User: My target is a PilZ domain-containing protein from Paremcibacter congregatus: MEAMSKKSITTLDRNARKSIRQSVLLGAVIEAGDYEFNCKAYNLSLGGVRLKLNLPLALNSMVKTSVKGSDFLQAQVVWVDKGFIGLSFAHSPEEVAKCLGELGARLPKS

My starting binder is a nanobody, numbered sequentially along its chain: EVQLVESGGGVVQPGGSLRLSCVASRILSDDDKMAWYRQTPGNQRDWLATILIGNATAYADSVKGRFTVSRDNAKNTVYLQMNSLRPEDTALYYCRDDDYDYWGQGTLVTVSS

Modelled complex:
Amino acid sequence: MEAMSKKSITTLDRNARKSIRQSVLLGAVIEAGDYEFNCKAYNLSLGGVRLKLNLPLALNSMVKTSVKGSDFLQAQVVWVDKGFIGLSFAHSPEEVAKCLGELGARLPKS
Amino acid sequence: EVQLVESGGGVVQPGGSLRLSCVASRILSDDDKMAWYRQTPGNQRDWLATILIGNATAYADSVKGRFTVSRDNAKNTVYLQMNSLRPEDTALYYCRDDDYDYWGQGTLVTVSS
């Protein structure tokens, strides 16, 4: 008797759909310590965001970020790579969606 | 499957303090993301606090400065220390394992004069 896992099939079904990346980076602001920096964001999801910004931020440190004029979201720096910073939001996906408004309603969970 | 059991709720006067505990059925480490929420009747669950990788923390504005989230991995337990409690803090408090999207059954906190 064979029971196939449906979780793998669900992932493959989603991968058959082409993902269209935005060609224009979103405006963003990062607040690190007492300073704010304007930057560009992309690869935004309800779980996190990539910022195009060259700052010497410490891994695992806490920052705040605003995307497309949203209220600031608290986030943890999870990676830094020349010219880019990866952030993981501290808020639930539902809170992130509320904060981002119409944009948040269209975002994937991660 | 992960089970989370909250405890430490009760009745307290305004200005009082309580410490909530959330015991997890799995081994916790500094790499785990764990959160506290609360729910009042007729409303959605509200996020309160998260403890993140390396014990970094984040708080909702409504509780910042009054509530502190922490953990003790030796006991597989996450804590929420609640100080300067107000009547509007009356709610059912939940622990959430953000990595696995599991919720506890909740512990009731009543702040009443």

How does it sit?

Expert: Mainly with CDR2 against the target's strands and a neighboring loop. Binder L52 rests on target M62, Q76 and A90, while the backbones of binder I53 and Y59 hydrogen-bond to target Q76 and Q74. Binder K33 and T50 hydrogen-bond to the target backbone, and framework residues Y37 and W47 lie against the target's A90–S92 loop. All structures and binding changes here are computed, not measured.

User: Binder I53 also touches target N60. Should I53V be avoided?

Expert: Not necessarily; it's predicted to be neutral. Valine keeps the backbone bond to target Q76 and loses the N60 contact, which apparently matters little. The start remains the running best.

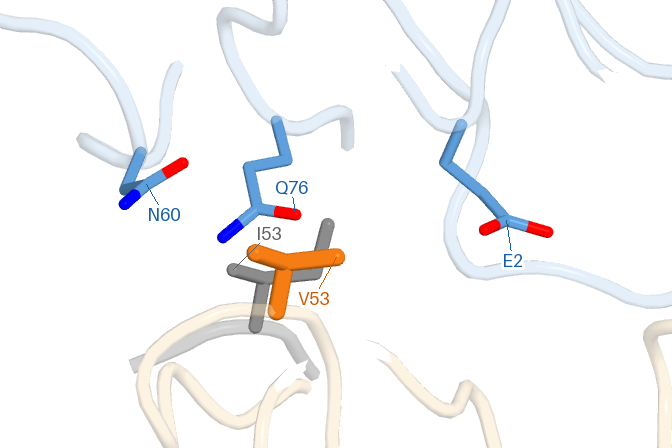
I53V near target N60 and Q76, with the old side chain gray, the new one orange and target residues blue. Dashes in these pictures mark polar contacts in a single prediction; only those that persist from model to model count as bonds in the text.

User: D101, in CDR3, has no stable contact. Is the D101M mutant predicted to bind more strongly?

Expert: No, it appears to bind more weakly, with no reliable placement on the target. The contacts don't explain why.

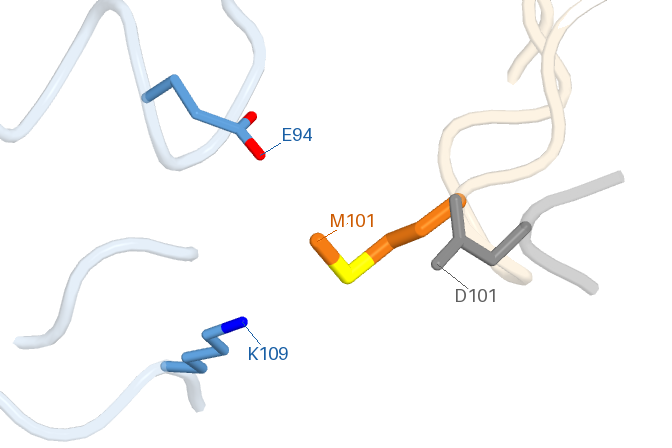
D101M with target E94 and K109.

User: CDR2's T57 only grazes target M62. I'm curious whether T57L leaves the target bound more firmly.

Expert: No, less firmly in the prediction, and its pose is uncertain. Threonine suits β-strands, so it may support the binder's own shape.

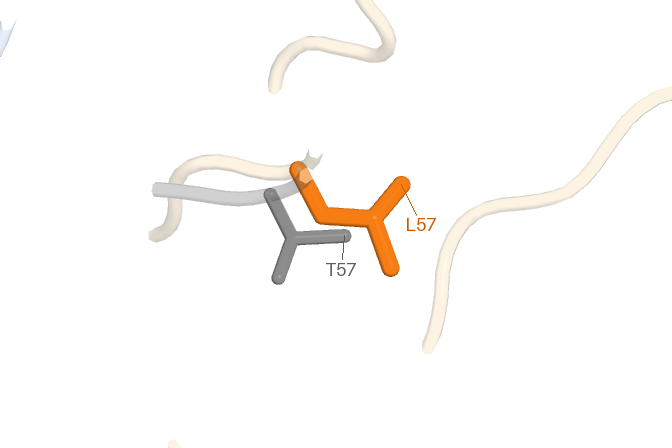
T57L, with no target residue close enough to draw.

User: K33 in CDR1 and T50 in CDR2 bond to the backbone of target F89 and A90, respectively. Tell me what K33Q+T50Y does to affinity.

Expert: It lowers predicted affinity sharply, leaving no dependable pose. Glutamine is shorter and tyrosine much bulkier, so either could disrupt those bonds.

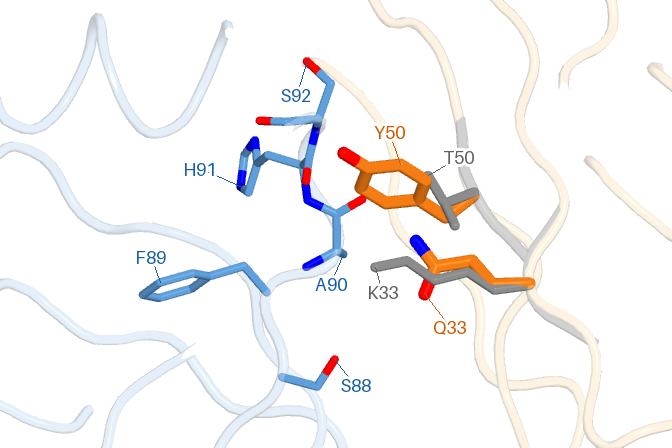
K33Q+T50Y laid onto the earlier pose, with target S88 through S92.

User: I53 meets target N60 and Q76, while CDR3's Y100 has no lasting contact. Should I53A+Y100K be avoided?

Expert: No, it boosts predicted binding and becomes the running best. Alanine keeps the backbone bond to target Q76, and lysine finds no steady partner. A small residue may let CDR2 settle more easily, but this mutant can't separate the edits.

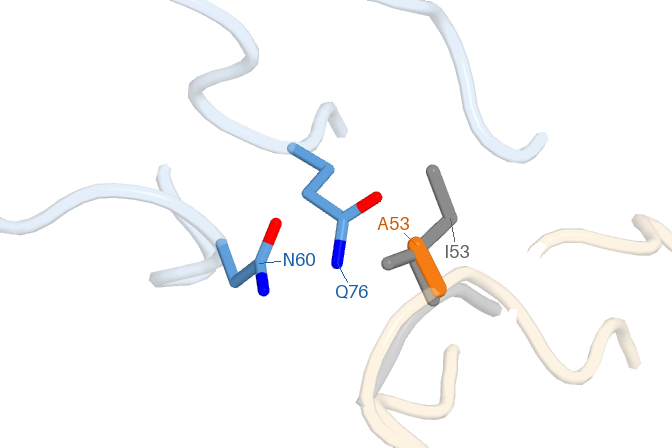
I53A with target N60 and Q76.

User: L52 rests on target M62, Q76 and A90, and its CDR2 neighbor A56 on M62. Is L52N+A56N predicted to bind more strongly?

Expert: No, it appears to bind far more weakly, without a trustworthy pose. Polar amides are probably a poor match for the greasy surface of target M62 and A90.

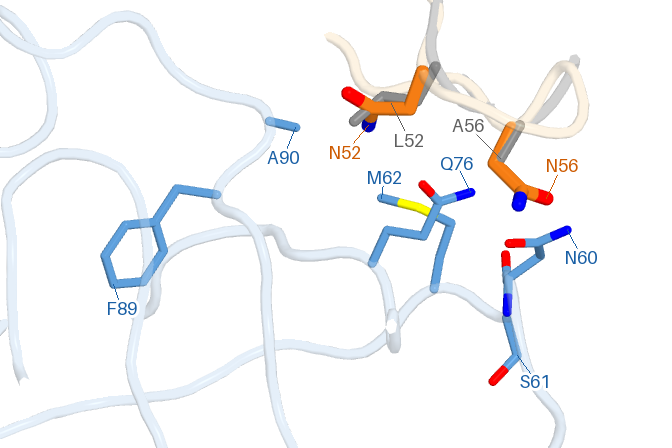
L52N+A56N laid onto the earlier pose, with target M62, Q76 and A90.

User: L52 covers that patch, and CDR3's R96 forms a salt bridge with target E94. Does L52R+R96Y hold the target more firmly?

Expert: No, far less firmly by prediction, and no convincing pose emerges. Putting charge on a largely nonpolar patch could be costly, as could losing the salt bridge.

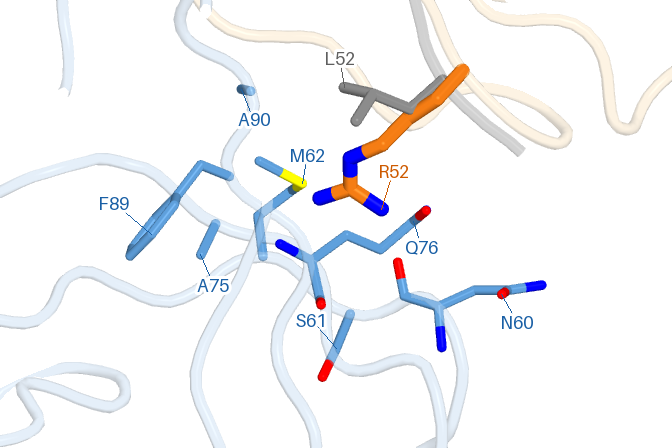
L52R laid onto the earlier pose, with target M62, Q76 and A90.

User: With L52 and A56 both against target M62, tell me what L52M+A56G does to affinity.

Expert: It raises predicted affinity, making this the running best. Methionine keeps leucine's contacts and also reaches target S88, while glycine just brushes target M62 and Q76. A flexible nonpolar chain may fit the patch better, perhaps with glycine making room.

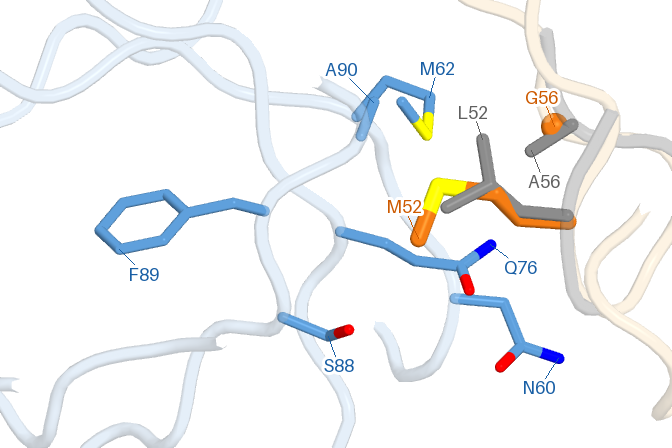
L52M+A56G with target M62, Q76, S88 and A90.

User: A53 bonds to target Q76 through its backbone, and G56 skims target M62 and Q76. Should A53I+G56A be avoided?

Expert: Yes, predicted binding drops. The backbone bond survives and A56 rests on target M62 again, so the contacts offer no clear cause.

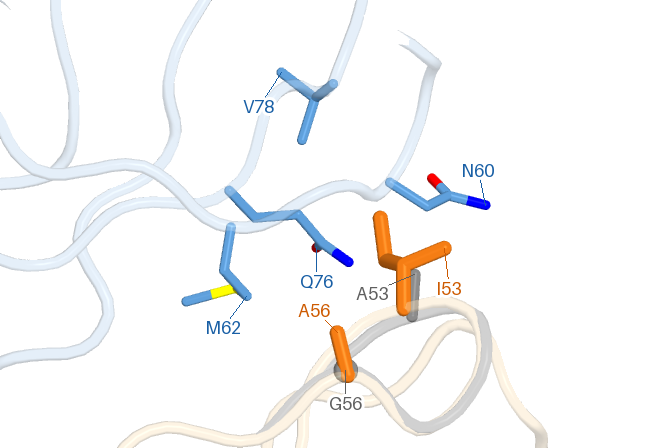
A53I+G56A, with the old binder laid onto the new pose, near target N60, M62 and Q76.

User: M52 spans target M62, Q76, S88 and A90, next to A53's bond to Q76. Is M52H+A53Y predicted to bind more strongly?

Expert: No, it appears much weaker and can't be placed reliably. Rigid rings may crowd a spot that accommodates a pliable chain and a methyl group.

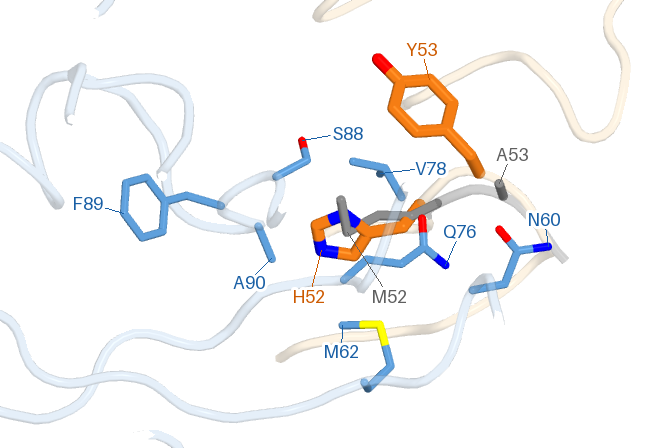
M52H+A53Y laid onto the earlier pose, with target N60, M62, Q76 and S88.

User: A53's contact is that backbone bond. I'm curious whether A53I alone binds more firmly than the running best.

Expert: No, far less firmly in the model. The bond persists, but binder M52 loses target M62, binder Y37 trades packing on target S92 for a hydrogen bond, and binder D101 nears the like-charged target E94. Isoleucine seems to shift the fit. This isolates a preference for alanine in this background, and suggests G56A didn't drive the earlier drop.

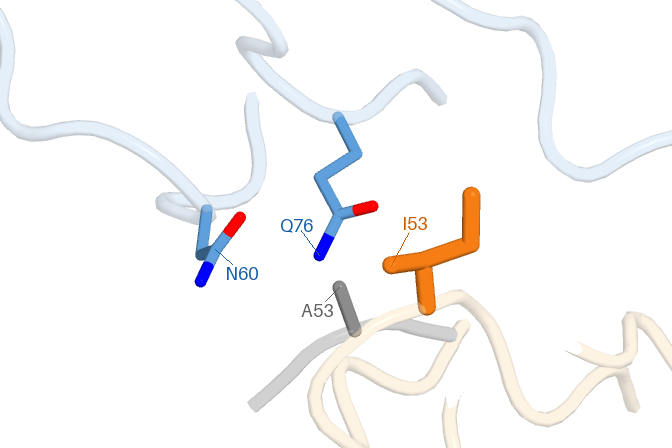
A53I with target N60 and Q76.

User: A53 holds target Q76, and T57 grazes target M62. Tell me what A53V+T57Y does to affinity.

Expert: It lowers predicted affinity greatly. Both contacts remain, but binder Y37 leaves target S92 and binder D101 again approaches target E94. The resemblance to A53I suggests that branching at 53 is unfavorable, though tyrosine may contribute.

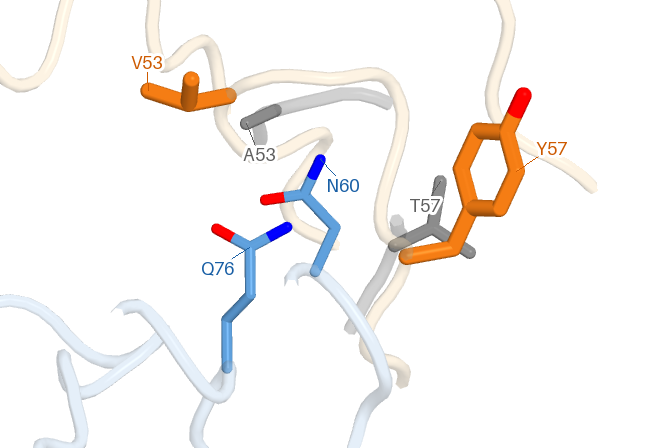
A53V+T57Y with target N60 and Q76.

User: D98, in CDR3, has no steady partner. Should D98L be avoided?

Expert: No, it greatly boosts predicted binding and becomes the running best. Leucine lies against target H91 and S92. Binder K33 gains a hydrogen bond to target S88, and binder Y37 moves from target S92 to pack and hydrogen-bond with target E95. Aspartate is costly to pull out of water, so a nonpolar replacement probably lets this side of the interface close.

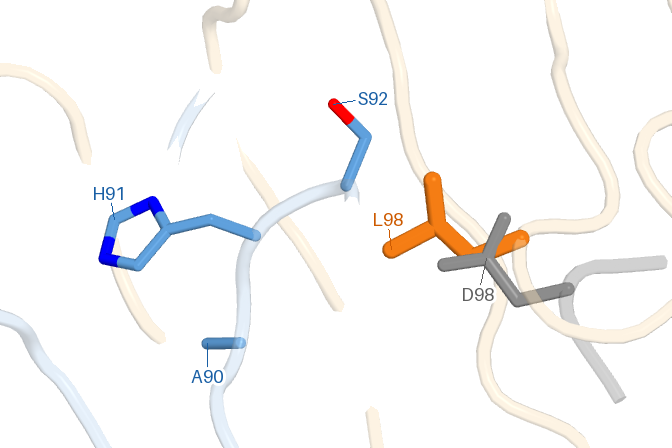
D98L with target A90, H91 and S92.

User: K33 now bonds to target S88 and the F89 backbone. Is K33R predicted to bind more strongly?

Expert: No, it appears comparable, so lysine stays. Arginine keeps the bond to target F89 and exchanges S88 for the H91 backbone. Either long, positive donor seems to serve.

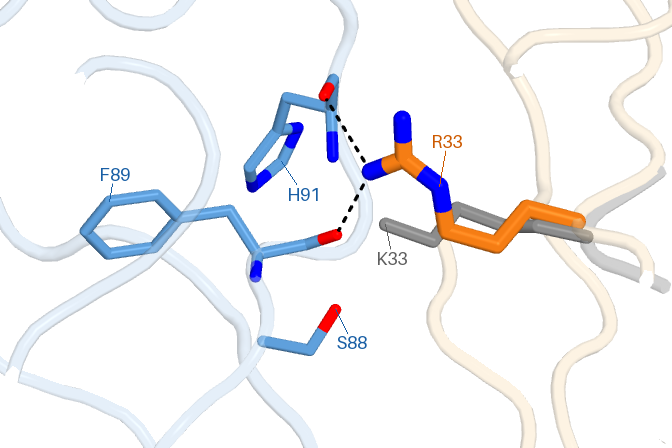
K33R with target S88, F89 and H91.

User: T50 both bonds to and rests on target A90, while CDR2's G54 brushes target N60. Does T50A+G54Y bind more firmly?

Expert: No, less firmly as modelled. Alanine loses the bond and hardly reaches target A90. Tyrosine settles on target N60, binder W47 gains target Q74 and a bond to the A90 backbone, and binder R96 bonds to target S92. These gains may not repay losing threonine's hydroxyl or glycine's flexibility.

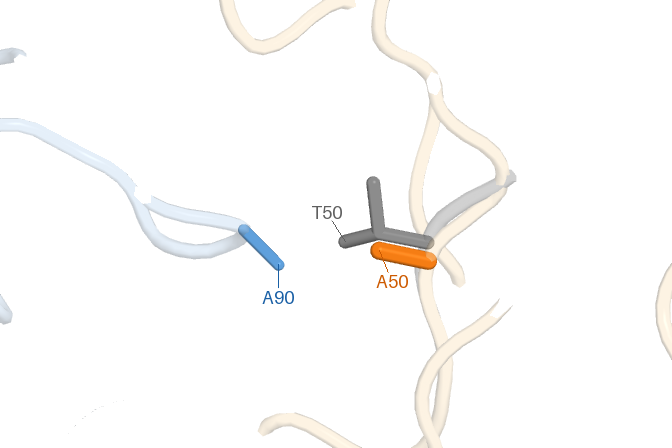
T50A with target A90.

User: The backbones of A53 and Y59 bond to target Q76 and Q74. Tell me what A53S+Y59Q does to affinity.

Expert: It leaves predicted affinity about unchanged and isn't kept. Both bonds survive, likely because they don't use the side chains, and serine is still small.

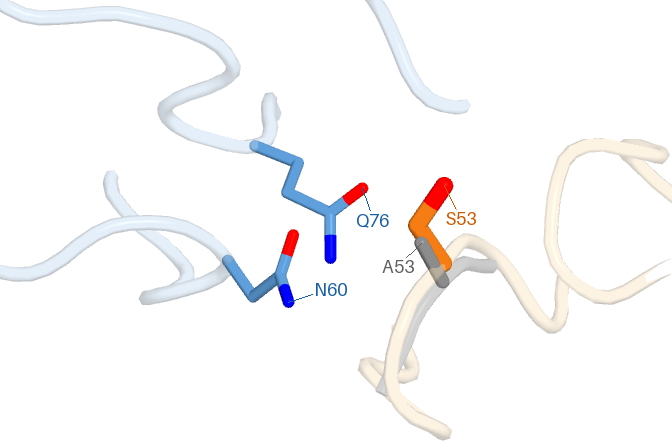
A53S with target N60 and Q76.

User: Y59 holds target Q74, and L98 lies against target H91 and S92. Should Y59W+L98M be avoided?

Expert: Not necessarily; it's neutral in the prediction, so the running best stands. Tryptophan retains the backbone bond, and methionine covers the same residues as leucine, suggesting either nonpolar chain fits.

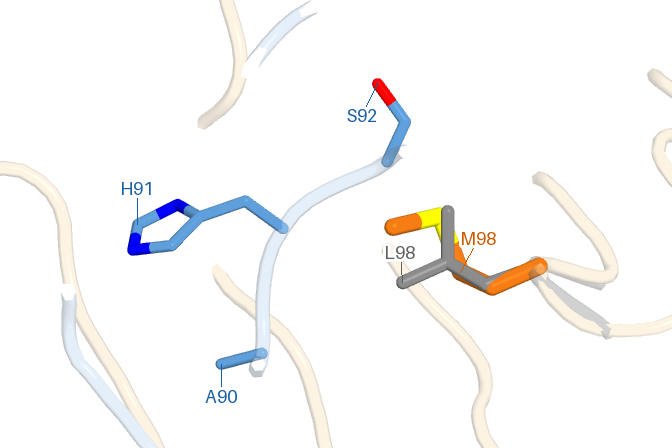
L98M with target A90, H91 and S92.

User: S29, in CDR1, makes no lasting contact. Is S29T predicted to bind more strongly?

Expert: No, it appears comparable, and serine stays. Threonine doesn't engage the target either, so its extra methyl probably matters little.

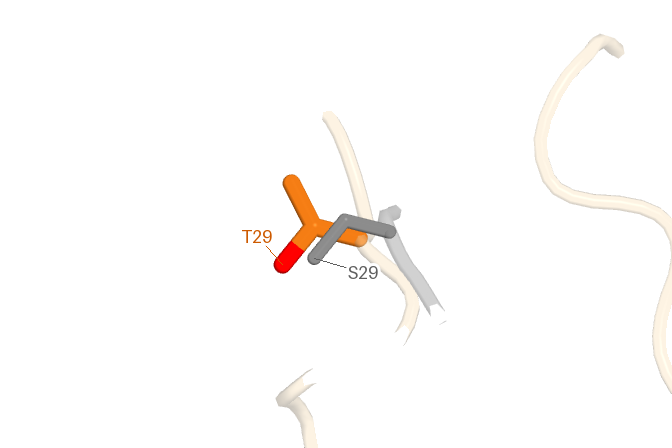
S29T, with no target residue close enough to draw.

User: M52 covers target M62, Q76, S88 and A90, with G56 skimming M62 and Q76. I'm curious whether M52Y+G56L binds more firmly.

Expert: No, it's predicted to bind far less firmly, with no credible pose. Both residues grow beside target M62, so crowding is a plausible cause.

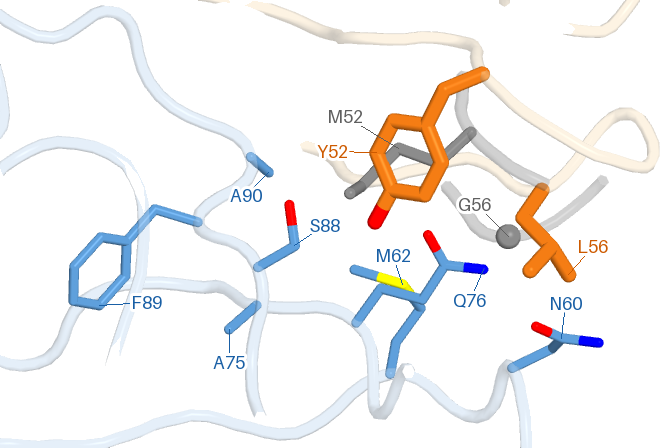
M52Y+G56L laid onto the earlier pose, with target M62, Q76, S88 and A90.

User: Which design is best overall?

Expert: The one carrying L52M+I53A+A56G+D98L+Y100K. It is predicted to bind far better than the start, with a confidently modelled interface: EVQLVESGGGVVQPGGSLRLSCVASRILSDDDKMAWYRQTPGNQRDWLATIMAGNGTAYADSVKGRFTVSRDNAKNTVYLQMNSLRPEDTALYYCRDLDKDYWGQGTLVTVSS

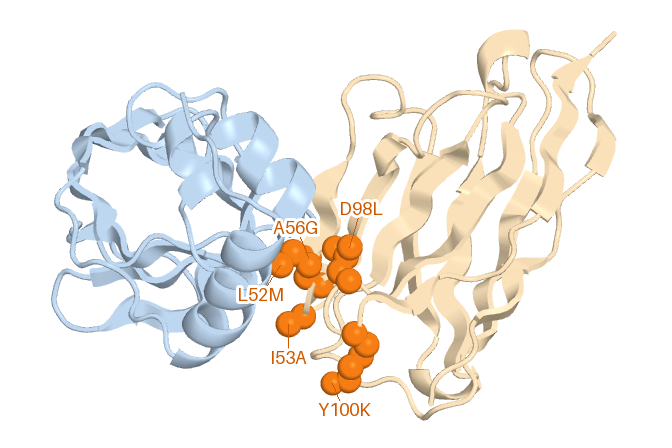
The final complex, with the target pale blue, the binder pale orange and side chains that differ from the start as orange spheres.

User: What does this target want from a binder?

Expert: The predictions favor a flexible nonpolar residue at binder 52, covering target M62, Q76, S88 and A90, and leucine or methionine at binder 98, against target H91 and S92. They favor small residues at binder 53 and 56, though glycine's own contribution is unproven.

Hydrogen bonds surround that packing: lysine or arginine at binder 33 to the target's F89 backbone, binder T50 to the A90 backbone, and binder Y37 to target E95. Binder 59 bonds to target Q74 through its backbone and tolerates varied side chains.

The predictions disfavor isoleucine at binder 53, aspartate at 98, T57L and D101M. Polar, charged or aromatic residues at 52, and replacements for T50, also fare poorly, although each is seen only alongside another edit.